User: The target is Fur-regulated basic protein FbpA from Bacillales.

Target sequence: MGILYESVIQQKRNILIKRLAELKISKAQSGKSIHECDYEELKYELVLASFREIDSEAAENIWY

Starting nanobody, numbered sequentially along the chain: QVQLQESGGGLVQAGGSLRLSCTASGRTDNVVFEGWFRQAPGKDREFVAAIDESGRTRDNAGSVKGRFTISRDNAKNTVYLQMNSLKPEDTAVYYCAALQLYWSGDLLLTKYWGQGTQVTVSS

Predicted starting complex, target first:
């Protein structure tokens, strides 16, 4: 149970880091590497990136 | 699953103040971001301000320069945008936005937008 729980947390961090890297994001707003960020920091960075991607790419989202 | 309802828009003279509200309803668990975007005629939608589930805030310092303050009342599921020292260039439709983040094997992200509320700042 504890080993599985720690594995789940590491998996979540790894997924967030992968998603941020796919968006060409290697550093947090603070300048800290995404590999040094904790789960909450990574989550925040992905949130910002998700909205920034919509504003820059999805024309249909702009002209509802 | 989340509904966002904006209110508080209207006409205001330059230098004035206005407070926008965004009330969330439905399944609001796992909302990790609530914020405001705006779109002026002929321009792209731009970020204004946001608050996360821990209460940390951000704003677009380049455009709002600390004139806007975002806050949240968790008891009412409502986020406020206090807009001060308004300028004609703040004229836009203001949209509330939220992001839900679920873990269901993989990461699921769902973005929600309100209908928008008009803010018009006269010179």
């Amino acid at each position: 149970m504890g080993i599985l729980y720690e594995s789940v947390i590491q998996q979540k961090r790894n997924i967030l880091i992968k998603r941020l890297a796919e968006l060409k994001i290697s550093k947090a707003q603070s300048g800290k590497s995404i590999h040094e960020c904790d789960y909450e920091e990574l989550k925040y960075e992905l949130v910002l990136a998700s909205f920034r991607e919509i504003d820059s790419e999805a024309a249909e989202n702009i002209w509802y | 699953q989340v509904q966002l309802q904006e209110s508080g828009g209207g006409l205001v003279q330059a230098g004035g103040s206005l407070r926008l509200s965004c009330t969330a309803s439905g399944r609001t668990d796992n909302v990790v971001f609530e914020g405001w975007f705006r779109q002026a005629p002929g321009k792209d939608r731009e970020f204004v301000a946001a608050i996360d589930e821990s209460g940390r805030t951000r704003d677009n310092a380049g455009s709002v320069k600390g004139r806007f303050t975002i806050s949240r009342d968790n008891a009412k599921n409502t986020v406020y945008l206090q807009m001060n020292s308004l300028k004609p260039e703040d004229t836009a439709v203001y949209y509330c936005a939220a992001l839900q983040l679920y873990w269901s094997g993989d990461l699921l992200l769902t973005k929600y937008w309100g209908q928008g509320t008009q803010v018009t700042v006269s010179s």

All structures and outcomes here are computed rather than measured, so real binding may differ. Does T57S with L101M improve predicted recognition of the target?

Advisor: Yes, predicted recognition improves greatly, and this mutant becomes the current lead. In CDR2, Ser57 rests against target Tyr44, where threonine had no stable contact. In CDR3, Met101 keeps leucine's contact with target Lys43. The binder shifts, losing Glu53's salt bridge to that lysine but bringing Val32 onto target Val47 and Phe33 onto target Tyr44 and Leu48. This broader hydrophobic contact may explain the gain.

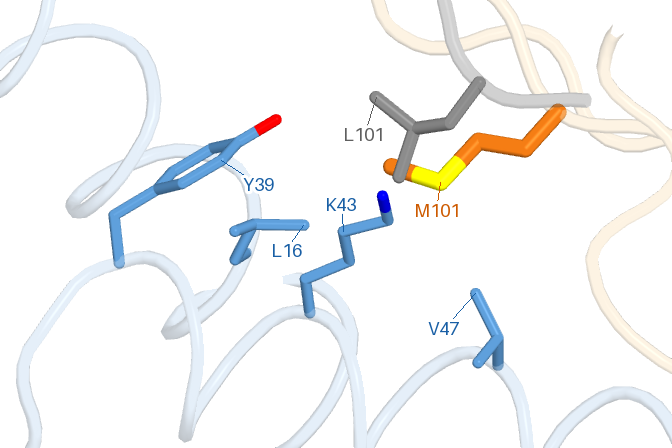
L101M near target Leu16, Tyr39, Lys43 and Val47, with the old side chain gray, the new orange and target residues blue. The close-ups each come from a single predicted structure, whose polar contacts are dashed; only those that persist from model to model count as bonds in the text.

User: Should the V32A, R58T, W103F mutant bind worse than the current lead?

Advisor: Yes, it is expected to bind worse. Binder Ala32 still meets target Val47, and position 58 has no lasting contact either way. Phe103 covers target Lys12, Ile15 and Leu16 as tryptophan did, but lacks the ring NH to hydrogen-bond with target Tyr39, a plausible cost.

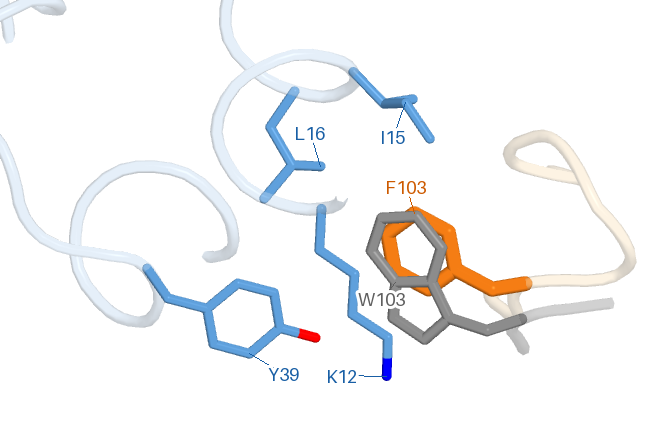
W103F beside target Lys12, Ile15, Leu16 and Tyr39.

User: Is combining E53R, L99V and L107Y neutral for binding?

Advisor: No, it is predicted to be beneficial, and all three carry forward. Binder Leu107 touched only target Arg19, whereas the larger Tyr107 also reaches Ile15, Leu16 and Leu46, probably helping by spanning two helices. In the shifted pose, Val99 keeps target Val47 and Phe51 but leaves Ser50, and binder Arg53 has no consistent partner.

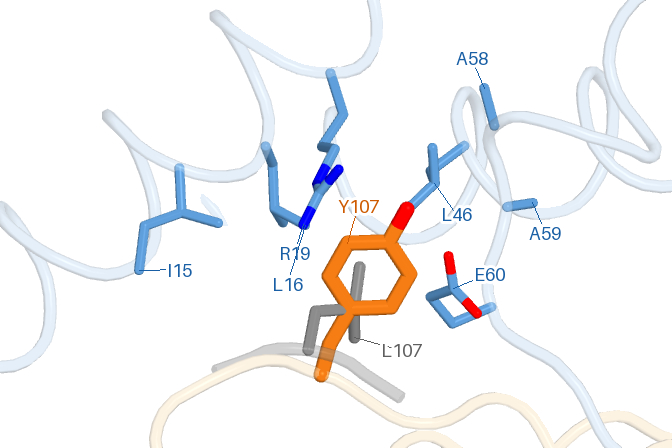
L107Y with target residues including Ile15, Leu16, Arg19 and Leu46.

User: Does the D106W, K111S mutant show enhanced predicted affinity?

Advisor: No, predicted affinity is greatly diminished. In the current lead, Lys111 hydrogen-bonds to target Ser50 and lies against Phe51, while binder Asp106 only grazes target Ile15. Serine may be too short to replace lysine, but the mutant cannot be placed reliably, so its contacts are unknown.

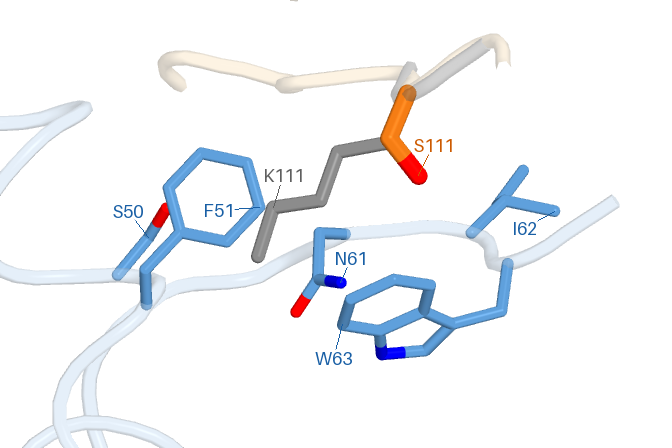
K111S laid onto the earlier design's pose, near target Ser50, Phe51 and Asn61.

User: Does A50V with L109I improve recognition?

Advisor: No, modelled recognition worsens sharply. Binder Ala50 sits against target Tyr44 and bonds to it through the backbone, whereas Val50 meets target Leu48 and Phe51 instead. Binder residue 109 moves from target Val47 to Leu46 and Ser50. The branched valine may crowd the tyrosine and displace the binder, despite a new salt bridge from Asp59 to target Arg52.

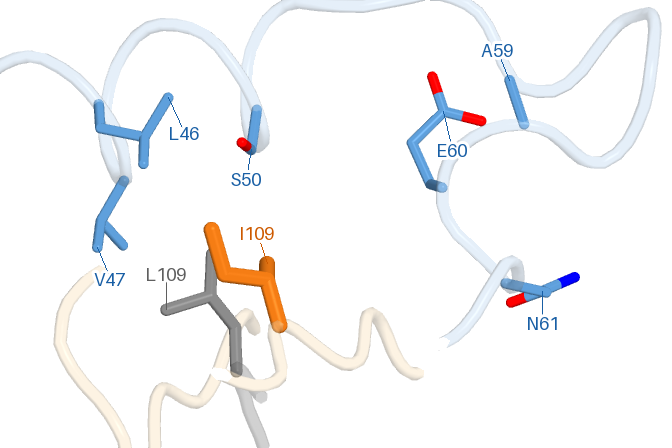
L109I near target Leu46, Val47 and Ser50.

User: Should W103F, D106G and Y107L together weaken binding?

Advisor: Yes, predicted binding is weaker. Binder Phe103 touches target Tyr39 without the hydrogen bond, and Leu107 keeps target Leu46 but gives up Ile15, Leu16 and Arg19. Target Tyr64 now bonds to Leu107's backbone and brushes binder Gly106, apparently without making up the loss.

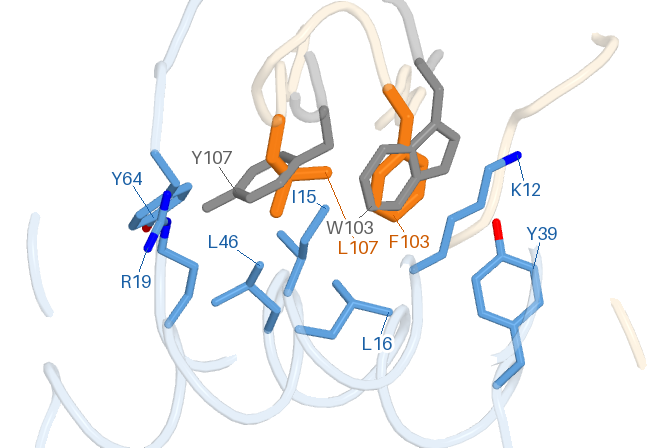
Y107L and W103F among target Ile15, Leu16, Arg19, Tyr39, Leu46 and Tyr64.

User: Is V32L with K111R a neutral change?

Advisor: No, it is predicted to be highly detrimental. Binder Leu32 keeps valine's contact with target Lys43. Arg111 preserves lysine's charge but leaves target Phe51, bonding to Asn61 and the Ser50 backbone. Binder Ala50 and Leu109 also lose their packing against target Tyr44 and Val47, suggesting a poorer fit along that helix.

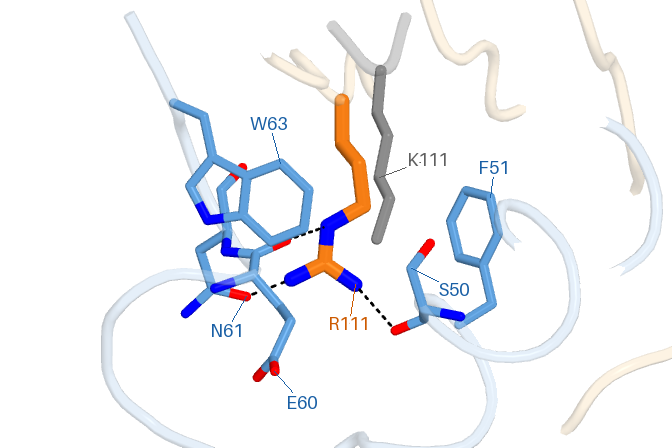
K111R near target Ser50, Phe51 and Asn61.

User: Does R56H with Y107E enhance computed affinity over the current lead?

Advisor: No, computed affinity falls steeply. Binder His56 loses arginine's salt bridge to target Asp38, and Glu107 holds none of tyrosine's contacts. Histidine is mostly uncharged, and glutamate is ill suited to a largely hydrophobic patch, so either substitution could be responsible.

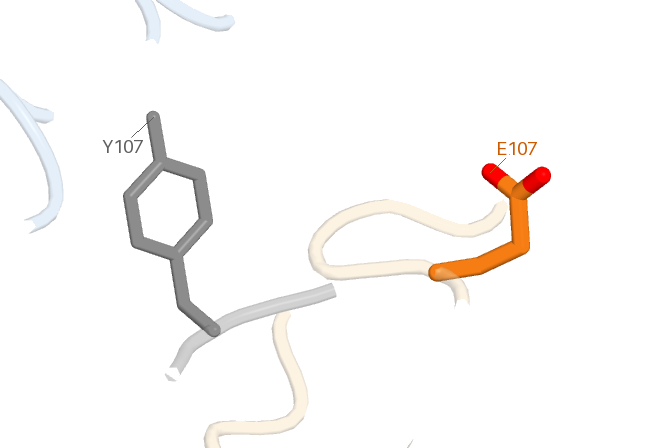
Y107E with the old binder laid onto the new pose and no target residue near enough to draw.

User: Do E34N and D59N confer improved recognition?

Advisor: Yes, predicted recognition improves, making this the current lead. Binder Asn59 retains aspartate's contacts with target Gln29 and Tyr44, including hydrogen bonding to the tyrosine. Binder position 34 has no stable contact before or after. Both substitutions remove negative charge, but the contacts do not explain the gain.

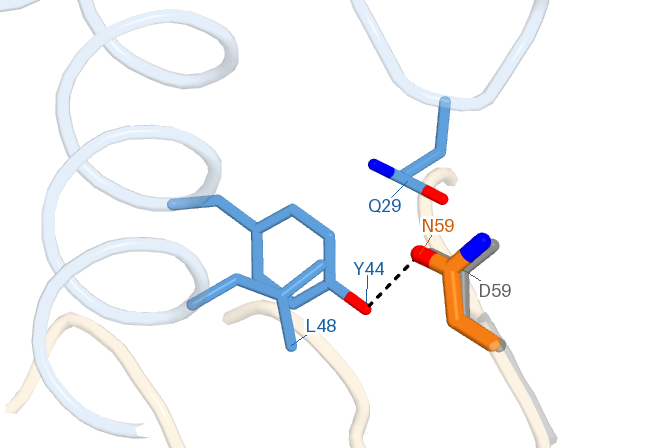
D59N beside target Gln29, Tyr44 and Leu48.

User: Should the V32W, I51L, R58L mutant bind worse than the current lead?

Advisor: Yes, it is expected to bind far worse. Binder Trp32 reaches beyond target Lys43 to Tyr44 and Val47. Leu58 settles against target Gln29 and Tyr44, while binder position 51 loses its faint touch on that tyrosine. The added bulk may displace better partners: the pose shifts, and Tyr44 loses binder Asp52, Ser57 and the Ala50 backbone bond.

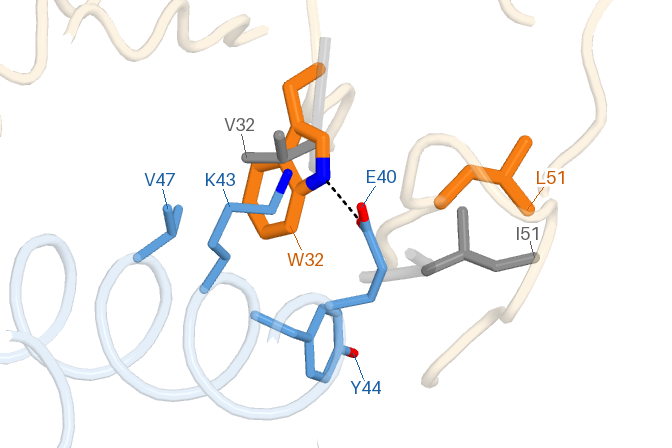
V32W and I51L near target Glu40, Lys43, Tyr44 and Val47.

User: Are I51T, L108Y and L109Y neutral together?

Advisor: No, they are strongly detrimental in the prediction. Binder Thr51 still only skims target Tyr44, and Tyr108 just reaches target Tyr64. Tyr109 trades target Val47 for Leu46 and Ser50. Its ring may not fit leucine's place, since the binder moves, losing the Ala50 backbone bond and Ser57 contact with target Tyr44.

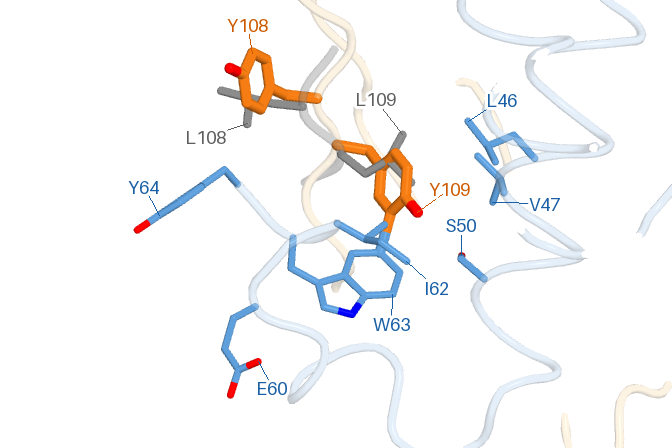
L109Y and L108Y near target Leu46, Val47, Ser50 and Tyr64.

User: Does the Y107Q, L109F mutant show enhanced predicted affinity?

Advisor: No, predicted affinity is diminished. Binder Phe109 keeps target Val47 and adds Leu46. Gln107, however, retains only target Leu46, giving up Ile15, Leu16 and the hydrogen bond tyrosine now makes to Arg19. A flexible amide probably cannot replace the ring's broad surface.

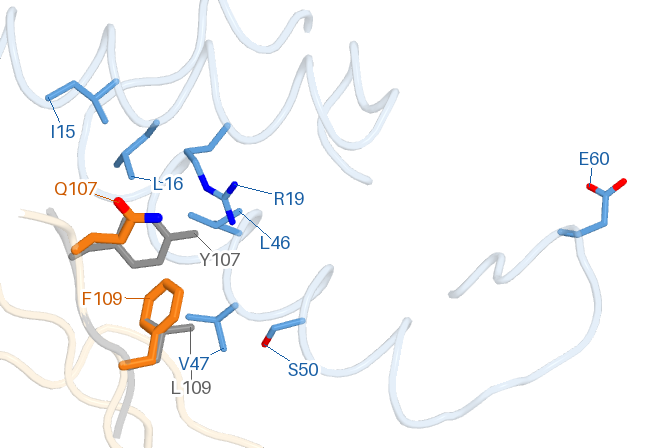
Y107Q and L109F among target Ile15, Leu16, Arg19, Leu46 and Val47.

User: Does W103F with L109E improve recognition?

Advisor: No, modelled recognition becomes much worse. Binder Phe103 again lacks the hydrogen bond to target Tyr39, and Glu109 abandons target Val47, likely because burying a charge there is costly. Binder Arg56 also loses its salt bridge to target Asp38.

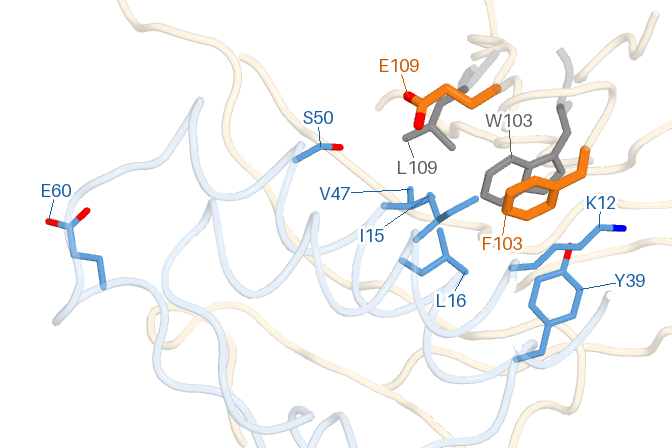
W103F and L109E with target Lys12, Ile15, Leu16, Tyr39 and Val47.

User: Should the R53D, R58T mutant bind worse than the current lead?

Advisor: Yes, it is predicted to bind worse. Local contacts do not show why: binder position 53 remains unengaged, and 58 still only grazes target Tyr44. The effect may be indirect, as Arg56 loses target Asp38 and Asn59 loses its backbone bond to target Tyr44.

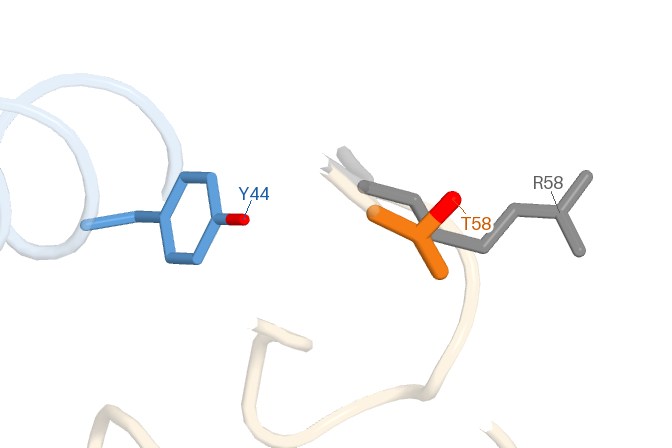
R58T beside target Tyr44.

User: Is the combination of N59A, V99W and W103V neutral?

Advisor: No, it is computed to be very detrimental. No reliable pose emerges, so any explanation is tentative. Binder Ala59 removes an amide that bonds to target Tyr44, Trp99 may crowd target Val47 and Phe51, and Val103 lacks the ring that covers target Lys12, Ile15 and Leu16.

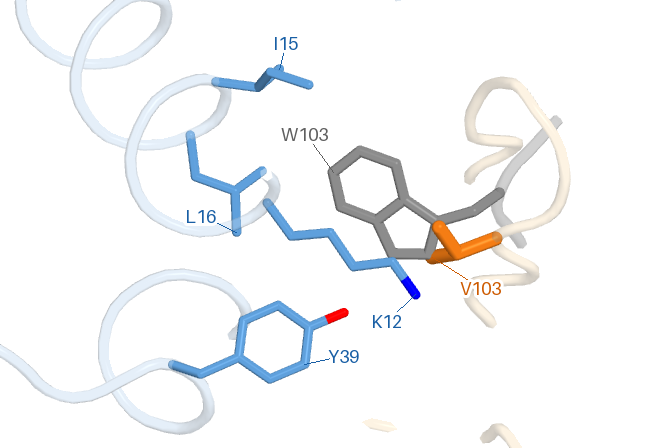
W103V laid onto the earlier design's pose, near target Lys12, Ile15, Leu16 and Tyr39.

User: Does R53D with Y107L enhance expected affinity?

Advisor: No, expected affinity drops greatly. In a shifted pose, the previously unengaged binder position 53 puts a negative charge near target Glu40, and Arg56 loses target Asp38. Leu107 makes only glancing contacts in place of tyrosine's packing and bond to target Arg19. Repulsion and lost packing may both contribute.

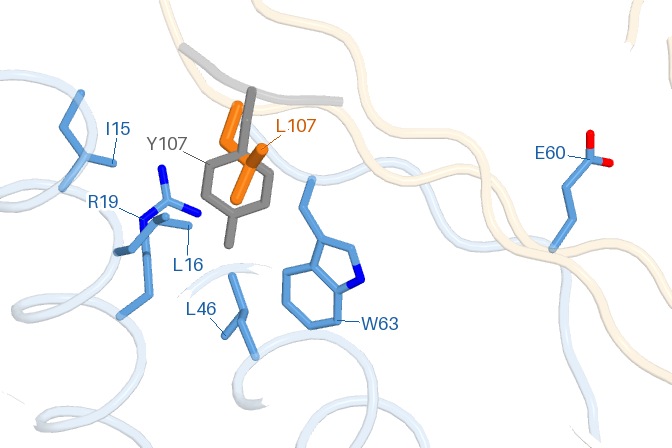
Y107L near target Ile15, Leu16, Arg19 and Leu46.

User: Which design is best overall, and what does this target want from a binder?

Advisor: The best carries E34N, E53R, T57S, D59N, L99V, L101M and L107Y. It is predicted to bind far better than the start, with moderate confidence in its interface.

Final sequence: QVQLQESGGGLVQAGGSLRLSCTASGRTDNVVFNGWFRQAPGKDREFVAAIDRSGRSRNNAGSVKGRFTISRDNAKNTVYLQMNSLKPEDTAVYYCAAVQMYWSGDYLLTKYWGQGTQVTVSS

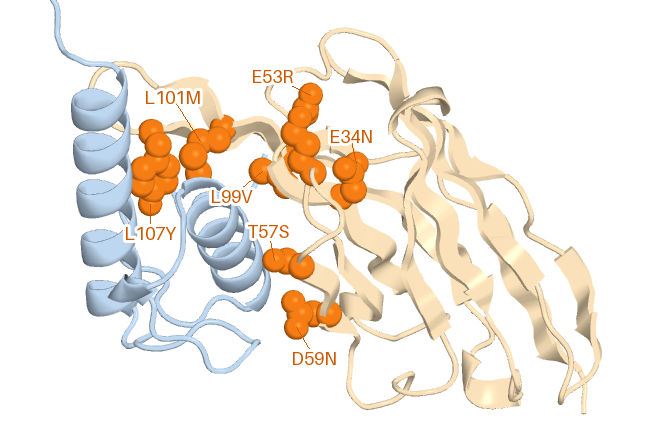
The final complex, with the target pale blue, the binder pale orange and side chains that differ from the start as orange spheres.

The predictions favor large aromatics that can hydrogen-bond in CDR3. Binder Trp103 and Tyr107 both cover target Ile15 and Leu16, and they bond to target Tyr39 and Arg19 respectively. Beside them, binder Met101 reaches target Leu16 and Lys43.

They also favor hydrophobic cover for target Val47, Leu48 and Phe51, supplied by binder Phe33, Val99 and Leu109 with framework Phe37, Phe47 and Trp113. Target Tyr44 suits small or polar CDR2 partners: Ala50, Asp52, Ser57 and Asn59. At the edges, binder Arg56 pairs with target Asp38, and Lys111 engages target Ser50 and Phe51.

The predictions disfavor mutants that shrink binder 103 or 107, put negative charge at 53, 107 or 109, add bulk around target Tyr44, or replace binder Leu109 or Lys111, even conservatively. Because the substitutions always come in groups, these preferences for single positions remain inferences.